Mutations in a helical minibinder against an HMA domain protein

The target is an HMA domain protein from Candidatus Pelagibacteraceae, and its sequence, which may be one domain of the protein, is: MNKILKLFLTVLTFFMIQTSLKAEQALIGVVNGMVCMECQKKVEAALTEKAGTKATVDVSWPENVAVVSFEGTTNLTEADFKNVVEGVGFTTGKIVKVDEQVRTAADGVVTLKKF

The starting design is a minibinder of 94 residues: SLQEKYQQHQKNMEDYQEYIQELKKKAEKHLKKVFRAFREFLQASAEEFQERAQKLQELAQEQLYNMDRLEFQEEMFERLQRKQRRLQEELERQ

Structure prediction before any mutation:
Amino acid sequence: MNKILKLFLTVLTFFMIQTSLKAEQALIGVVNGMVCMECQKKVEAALTEKAGTKATVDVSWPENVAVVSFEGTTNLTEADFKNVVEGVGFTTGKIVKVDEQVRTAADGVVTLKKF
Amino acid sequence: SLQEKYQQHQKNMEDYQEYIQELKKKAEKHLKKVFRAFREFLQASAEEFQERAQKLQELAQEQLYNMDRLEFQEEMFERLQRKQRRLQEELERQ
């Protein structure tokens, strides 16, 4: 992937008509105890199963962060996030629920610093 | 032991690179969808225009997410490569 392709895609998103208003939410949390890619995949899979097909999940074990991004609002809570993560053998630190689109673990790290 | 830490870290790096390759394959497949939707948008009638523009926008946004996710995961892999080098240097000092 290169910068020209990203520029082209970005232009497509700015000049295209958006026909719906979305209220987007995300759950972002610190996940402790992940030490490998297998750990990361377990958390990814568990959060994906809980969140459903209209959510995306991005996890980074080197940064100890997991992000669940929803296409709209969600009834899932910080406690649900914690229970899912603990259910696969890890612990949580700070967890926040925000009313904005946060999809990548990188953006999750930045967002967590605000709280 | 230091040898065991080195070997575990090597396996973690190999698994990570495999994960990145899986993400790359998904992003490549999705990019084809973006280009197909772009061609269909260019061929749209006045009646079809809004629907095809919205579809194209959604696919382009998803591809931007795929690219951003890949960039971050590659950065994390580079972090692991630096740790691997430090472990190797420590082993050579023994």

The site includes a hydrophobic helix near the target's N terminus (L5, F8, L9, L12, M16), a strand carrying D58 to S60, and neighbouring segments around M37, E44, W61 and R103. The binder lays two helices across these surfaces. All structures and binding effects described here are computed, not measured. Each variant is made from, and compared with, the current lead, which is initially the starting design.

The first variant changes Q to H at position 73, in the binder's second helix, where glutamine hydrogen-bonds to target D58 and to the backbone of target V59. By the model's reckoning, it binds far more weakly than the current lead. H73 keeps the bond to D58 but not the one to V59, while binder N12, A53 and F72 gain packing on target W61, M16 and E63, respectively. The lost backbone bond may be a cost in this sequence, although the contacts alone do not establish that. The mutation is not retained.

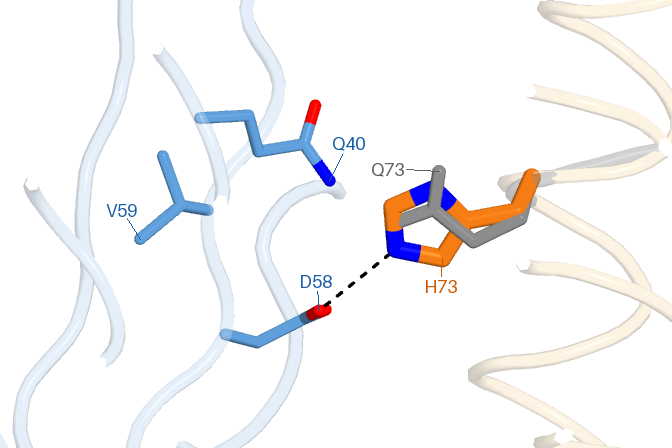
Q to H at binder position 73 near target Q40, D58 and V59, with the old side chain in gray, the new one in orange and target residues in blue. The close-ups each come from a single predicted structure, whose polar contacts are dashed; the discussion ignores those that don't recur across predictions.

The next variant pairs Q to H at position 73 with E to R at position 4, a first-helix residue that has no lasting contact with the target. The pair is expected to lower affinity sharply. R4 also stays clear of the target, H73 again bonds only to D58, and binder N12 again gains packing on target W61. Histidine alone gives a similar loss, so there is no need to blame the charge reversal, which plainly offers no rescue. Neither mutation is kept.

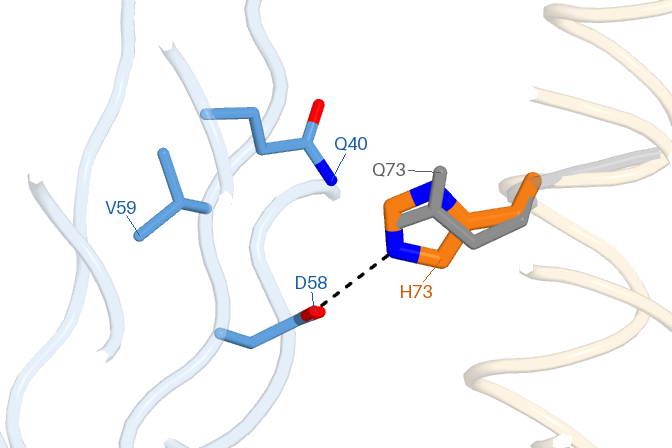
Q to H at binder position 73, with target Q40, D58 and V59.

Binder V34, in the first helix, only grazes target L9. Changing V to L at position 34 gives a large predicted regression from the current lead. The leucine does pack against L9, so an added hydrophobic contact is not necessarily a gain. The longer side chain may crowd the place where the binder meets the target's N-terminal helix, and valine stays.

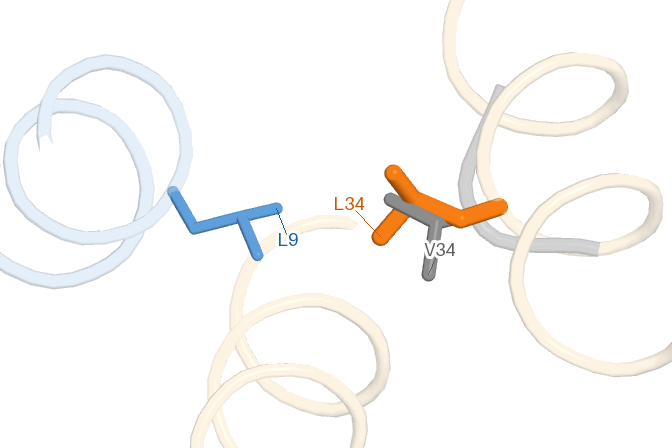
V to L at binder position 34, beside target L9.

Another variant combines K to Q at position 25 with R to K at position 69. Binder K25 has no persistent partner on the target, whereas R69, in the second helix, forms salt bridges with target E44 and D58 and packs against D58. Following these mutations, the modelled complex is about as stable as before. Q25 makes no steady contact, and K69 reproduces the arginine's interactions, presumably because it too holds a positive charge on a long side chain. The starting design remains the current lead.

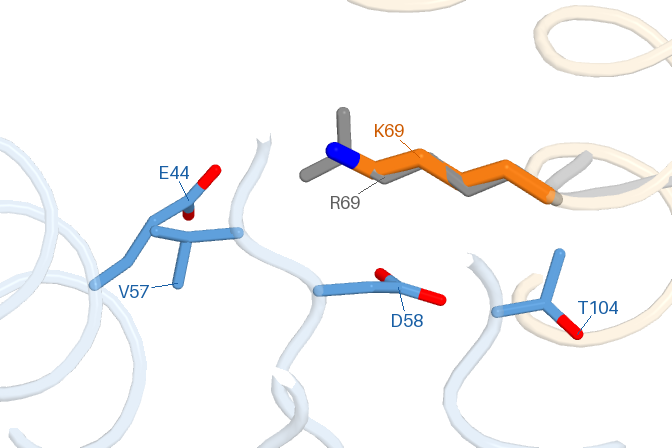
R to K at binder position 69, with target E44, V57, D58 and T104.

Binder L56, in the second helix, rests against target L12 and M16. With L to A at position 56, the model predicts a far weaker binder. It cannot place this variant on the target with confidence, so no new contacts can be described. Alanine probably leaves a gap against the hydrophobic helix that leucine had filled, and the mutation is dropped.

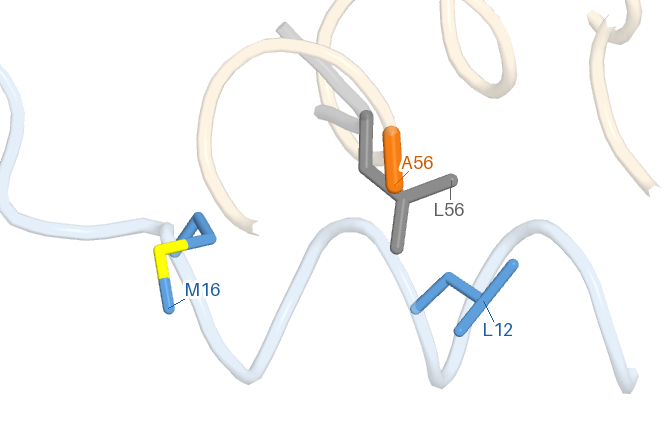
L to A at binder position 56, with target L12 and M16.

The following variant changes F to R at position 49, a second-helix residue with no stable target contact. This mutation is expected to raise affinity. R49 makes no steady contact either, but binder Q54 now hydrogen-bonds to and packs on target Q18, and binder F72 gains packing on target E63. The benefit therefore appears indirect, perhaps a small change in how the helix sits once a charged side chain replaces the aromatic one. This variant becomes the current lead.

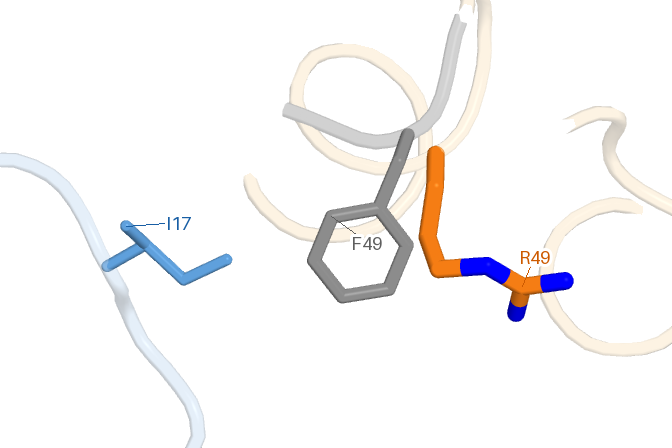
F to R at binder position 49, near target I17.

In this lead, binder A60 sits against target L9 and L12. The change of A to K at position 60 is computed to be a large step backward. Lysine still packs on L9 and hydrogen-bonds to target T13, but no longer packs on L12. Binder F72 gains contact with target S60, while binder D15 and Y19 lose their packing on target M37 and E44, and the bond from Q54 to target Q18 disappears. A long, charged side chain probably fits this close hydrophobic contact poorly and disturbs the wider interface, so alanine is retained.

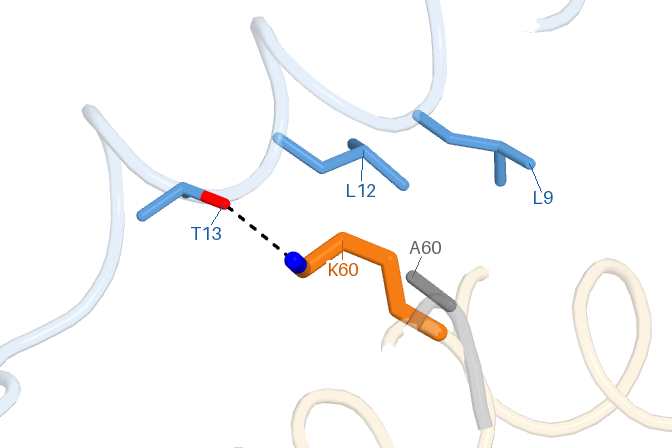
A to K at binder position 60, with target L9, L12 and T13.

R to K at position 69 is next made alone, replacing the arginine that bridges target E44 and D58 in the current lead. After this mutation, the complex is predicted to be less stable. K69 keeps the salt bridges and the packing on D58, but binder Y19 loses its packing on target E44, and binder Q54 lets go of target Q18. Since lysine is tolerated alongside Q25 in the starting design, its cost seems to depend on the surrounding sequence. Arginine stays.

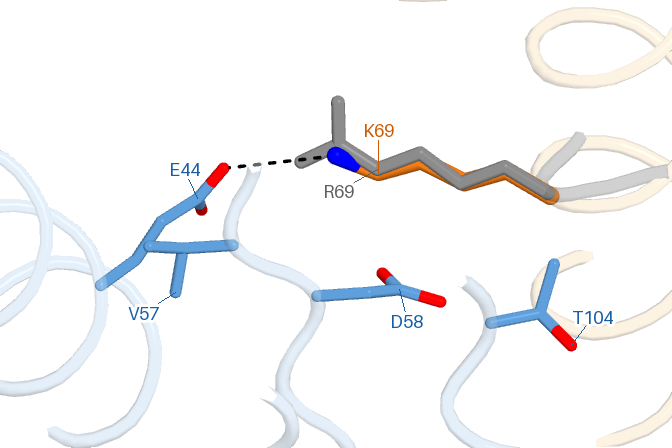
R to K at binder position 69, shown with target E44, V57, D58 and T104.

A double variant changes N to T at position 12 and E to L at position 62. In the starting design, binder N12 hydrogen-bonds to the backbone of target V35 and packs on C36, and binder E62 forms a salt bridge with target R103. The model rates the variant a much weaker binder than the current lead and finds no reliable arrangement for the complex. The shorter threonine may not reach the backbone, and leucine cannot pair with a charge. Either or both could be responsible, and neither is carried forward.

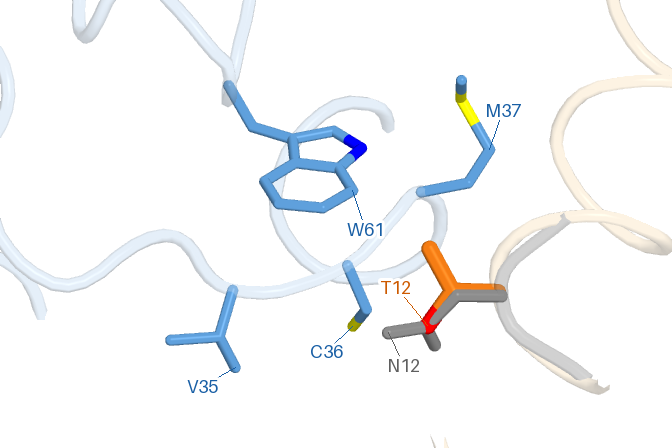
N to T at binder position 12, overlaid on the earlier design's pose, with target V35, C36, M37 and W61.

Binder E71, in the second helix, forms a salt bridge with target K6. E to S at position 71 is expected to leave affinity essentially intact. Serine has no steady target contact, and the hydrogen bond from binder Q54 to target Q18 is also lost. The bridge may be dispensable because binder D68 also pairs with K6. The current lead keeps E71.

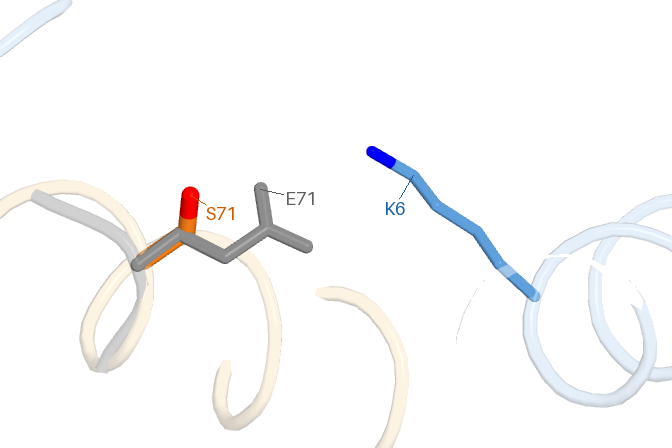
E to S at binder position 71, beside target K6.

The next pair is Y to F at position 16 and Y to E at position 65. Binder Y16 packs on target M37, W61 and P62, and binder Y65 on target R103 and T104. In the prediction, the variant falls behind the current lead. F16 keeps the same partners, while E65 packs on R103 and forms a salt bridge with it but loses T104. Binder Y19 gives up target K41 and E44 for a hydrogen bond to Q40, and binder N12 and D68 gain contacts with target W61 and T104, respectively. The new interactions apparently do not repay the lost ones, but the two mutations cannot be judged separately. Both tyrosines stay.

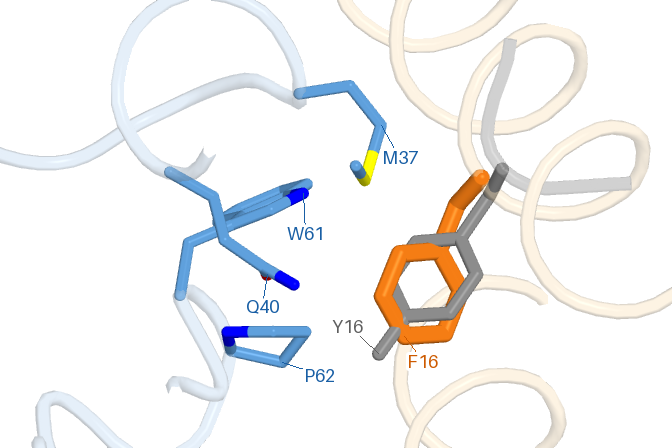
Y to F at binder position 16, with target M37, Q40, W61 and P62.

Returning to the arginine that pairs with target E44 and D58, a variant changes R to E at position 69. With this mutation, the computed complex is far less stable, and no bound arrangement is predicted with confidence. Glutamate would put a negative charge beside two acidic residues, likely turning attraction into repulsion. Together with the milder lysine results, this suggests that positive charge is the main requirement here. R69 is retained.

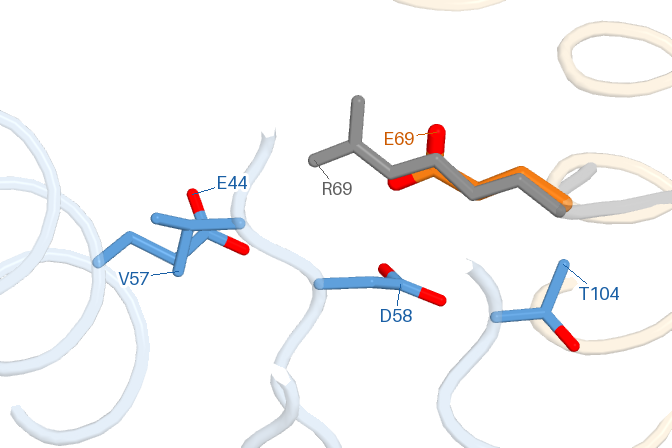
R to E at binder position 69, overlaid on the earlier design's pose, with target E44, V57, D58 and T104.

Binder F38, in the first helix, lies against target F8 and L12. By the model's estimate, F to Y at position 38 gives about as good a binder as the current lead. Tyrosine packs on the same residues, which suggests that the ring does the work and the hydroxyl is simply accommodated. The mutation is not adopted.

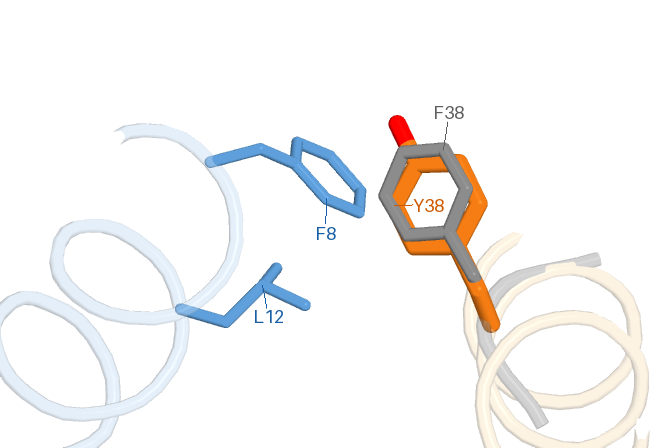
F to Y at binder position 38, with target F8 and L12.

Binder F72, in the second helix, packs on target E63, A105 and A106. F to Y at position 72 is expected to reduce affinity greatly. The tyrosine keeps that packing, adds target S60 and hydrogen-bonds to S60 and E63, while binder Q54 loses its hold on target Q18. The richer local contacts do not explain the loss. One possibility is that making room for the hydroxyl shifts the helix at a cost elsewhere. Phenylalanine stays.

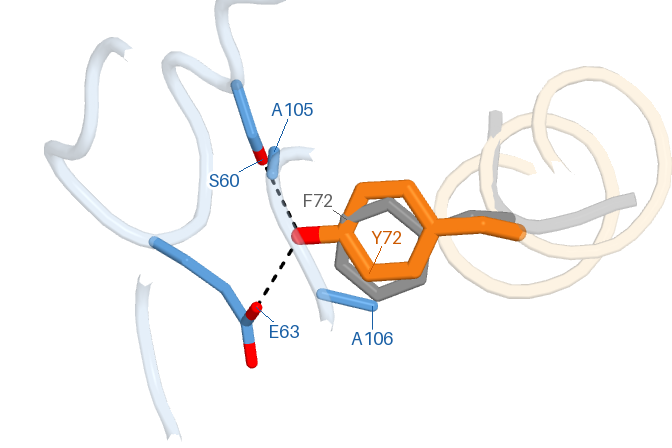
F to Y at binder position 72, with target S60, E63, A105 and A106.

Q to H at position 73 is now made in the lead carrying R49, where glutamine still bonds to target D58 and the V59 backbone. The result is a predicted improvement on the current lead. As before, H73 bonds only to D58. Binder F72 gains packing on target S60, while binder Y19 loses packing on target E44 and Q54 loses its bond to target Q18. These contacts do not explain why the same mutation is so unfavourable in the starting design. The backgrounds differ only at position 49, so the effect appears to depend on that residue, and the V59 bond is evidently not essential. This variant becomes the current lead.

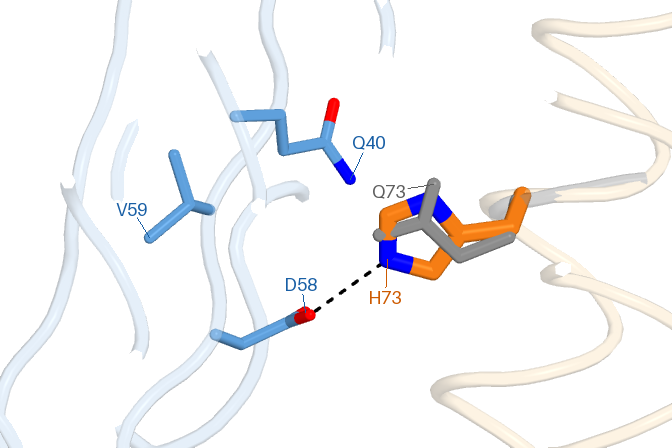
Q to H at binder position 73 in the design carrying R49, with target Q40, D58 and V59.

Another variant changes H to N at position 9 and L to Q at position 42, both in the first helix and neither in steady contact with the target. Following these mutations, the modelled complex is more stable. N9 and Q42 also lack steady contacts, so the interface offers no explanation. An effect on the binder's own structure or surface is possible, and neither mutation can be credited alone. Both are carried into the current lead.

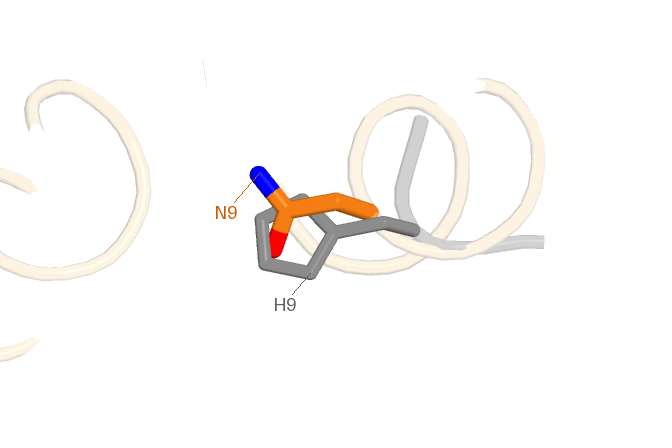
H to N at binder position 9, with no target residue close enough to be drawn.

Binder V34 still just brushes target L9 when V to A at position 34 is made. The model judges this variant roughly equal to the current lead as a binder. Alanine has no steady target contact, so the light touch of valine seems to contribute little. Read with the leucine result, the position appears to tolerate less bulk better than more. Valine is kept.

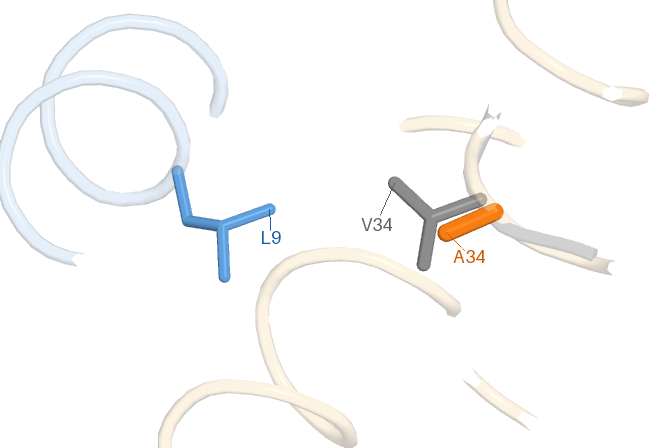
V to A at binder position 34, beside target L9.

The best design overall carries H to N at position 9, L to Q at position 42, F to R at position 49 and Q to H at position 73. It is predicted to bind far better than the starting design, with a confidently modelled interface, although only H73 among the new residues steadily touches the target.

Its sequence is: SLQEKYQQNQKNMEDYQEYIQELKKKAEKHLKKVFRAFREFQQASAEERQERAQKLQELAQEQLYNMDRLEFHEEMFERLQRKQRRLQEELERQ

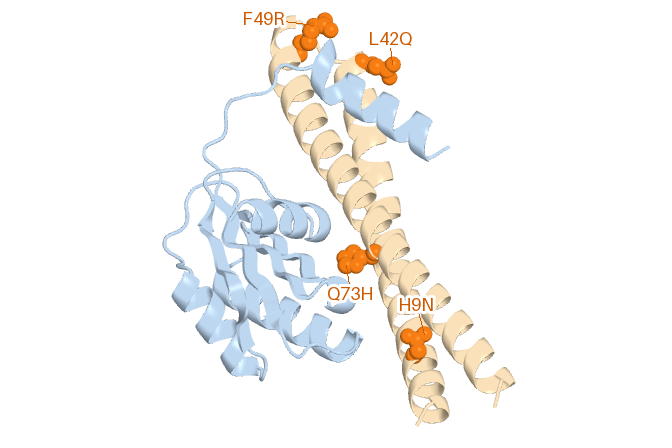
The whole final complex, with the target in pale blue, the binder in pale orange and the side chains that differ from the start as orange spheres.

Against the target's N-terminal helix, the predictions favor a hydrophobic binder surface of well-matched size: leucine at 56 and an aromatic ring at 38 against target L12, alanine at 60, and valine or alanine at 34. Binder L31, F41, L64 and M67 extend this surface but are untested. At the acidic pair of target E44 and D58, the predictions favor a positive side chain at binder position 69, preferably arginine, with a hydrogen-bonding partner for D58 at 73, where histidine is favored only alongside R49. They also favor phenylalanine at 72 against target A105 and A106. Binder N12 with E62, and Y16 with Y65, are best kept, though each pair is tested only jointly, while the salt bridge from E71 appears optional.

The changes predicted to be most worth avoiding are a negative charge at binder position 69, a cavity at 56, a long charged side chain at 60, extra bulk at 34 and a hydroxyl on the ring at 72. Added contacts do not reliably improve predicted binding to this target, and polar residues at positions without steady contact, such as R49 and the N9 and Q42 pair, can.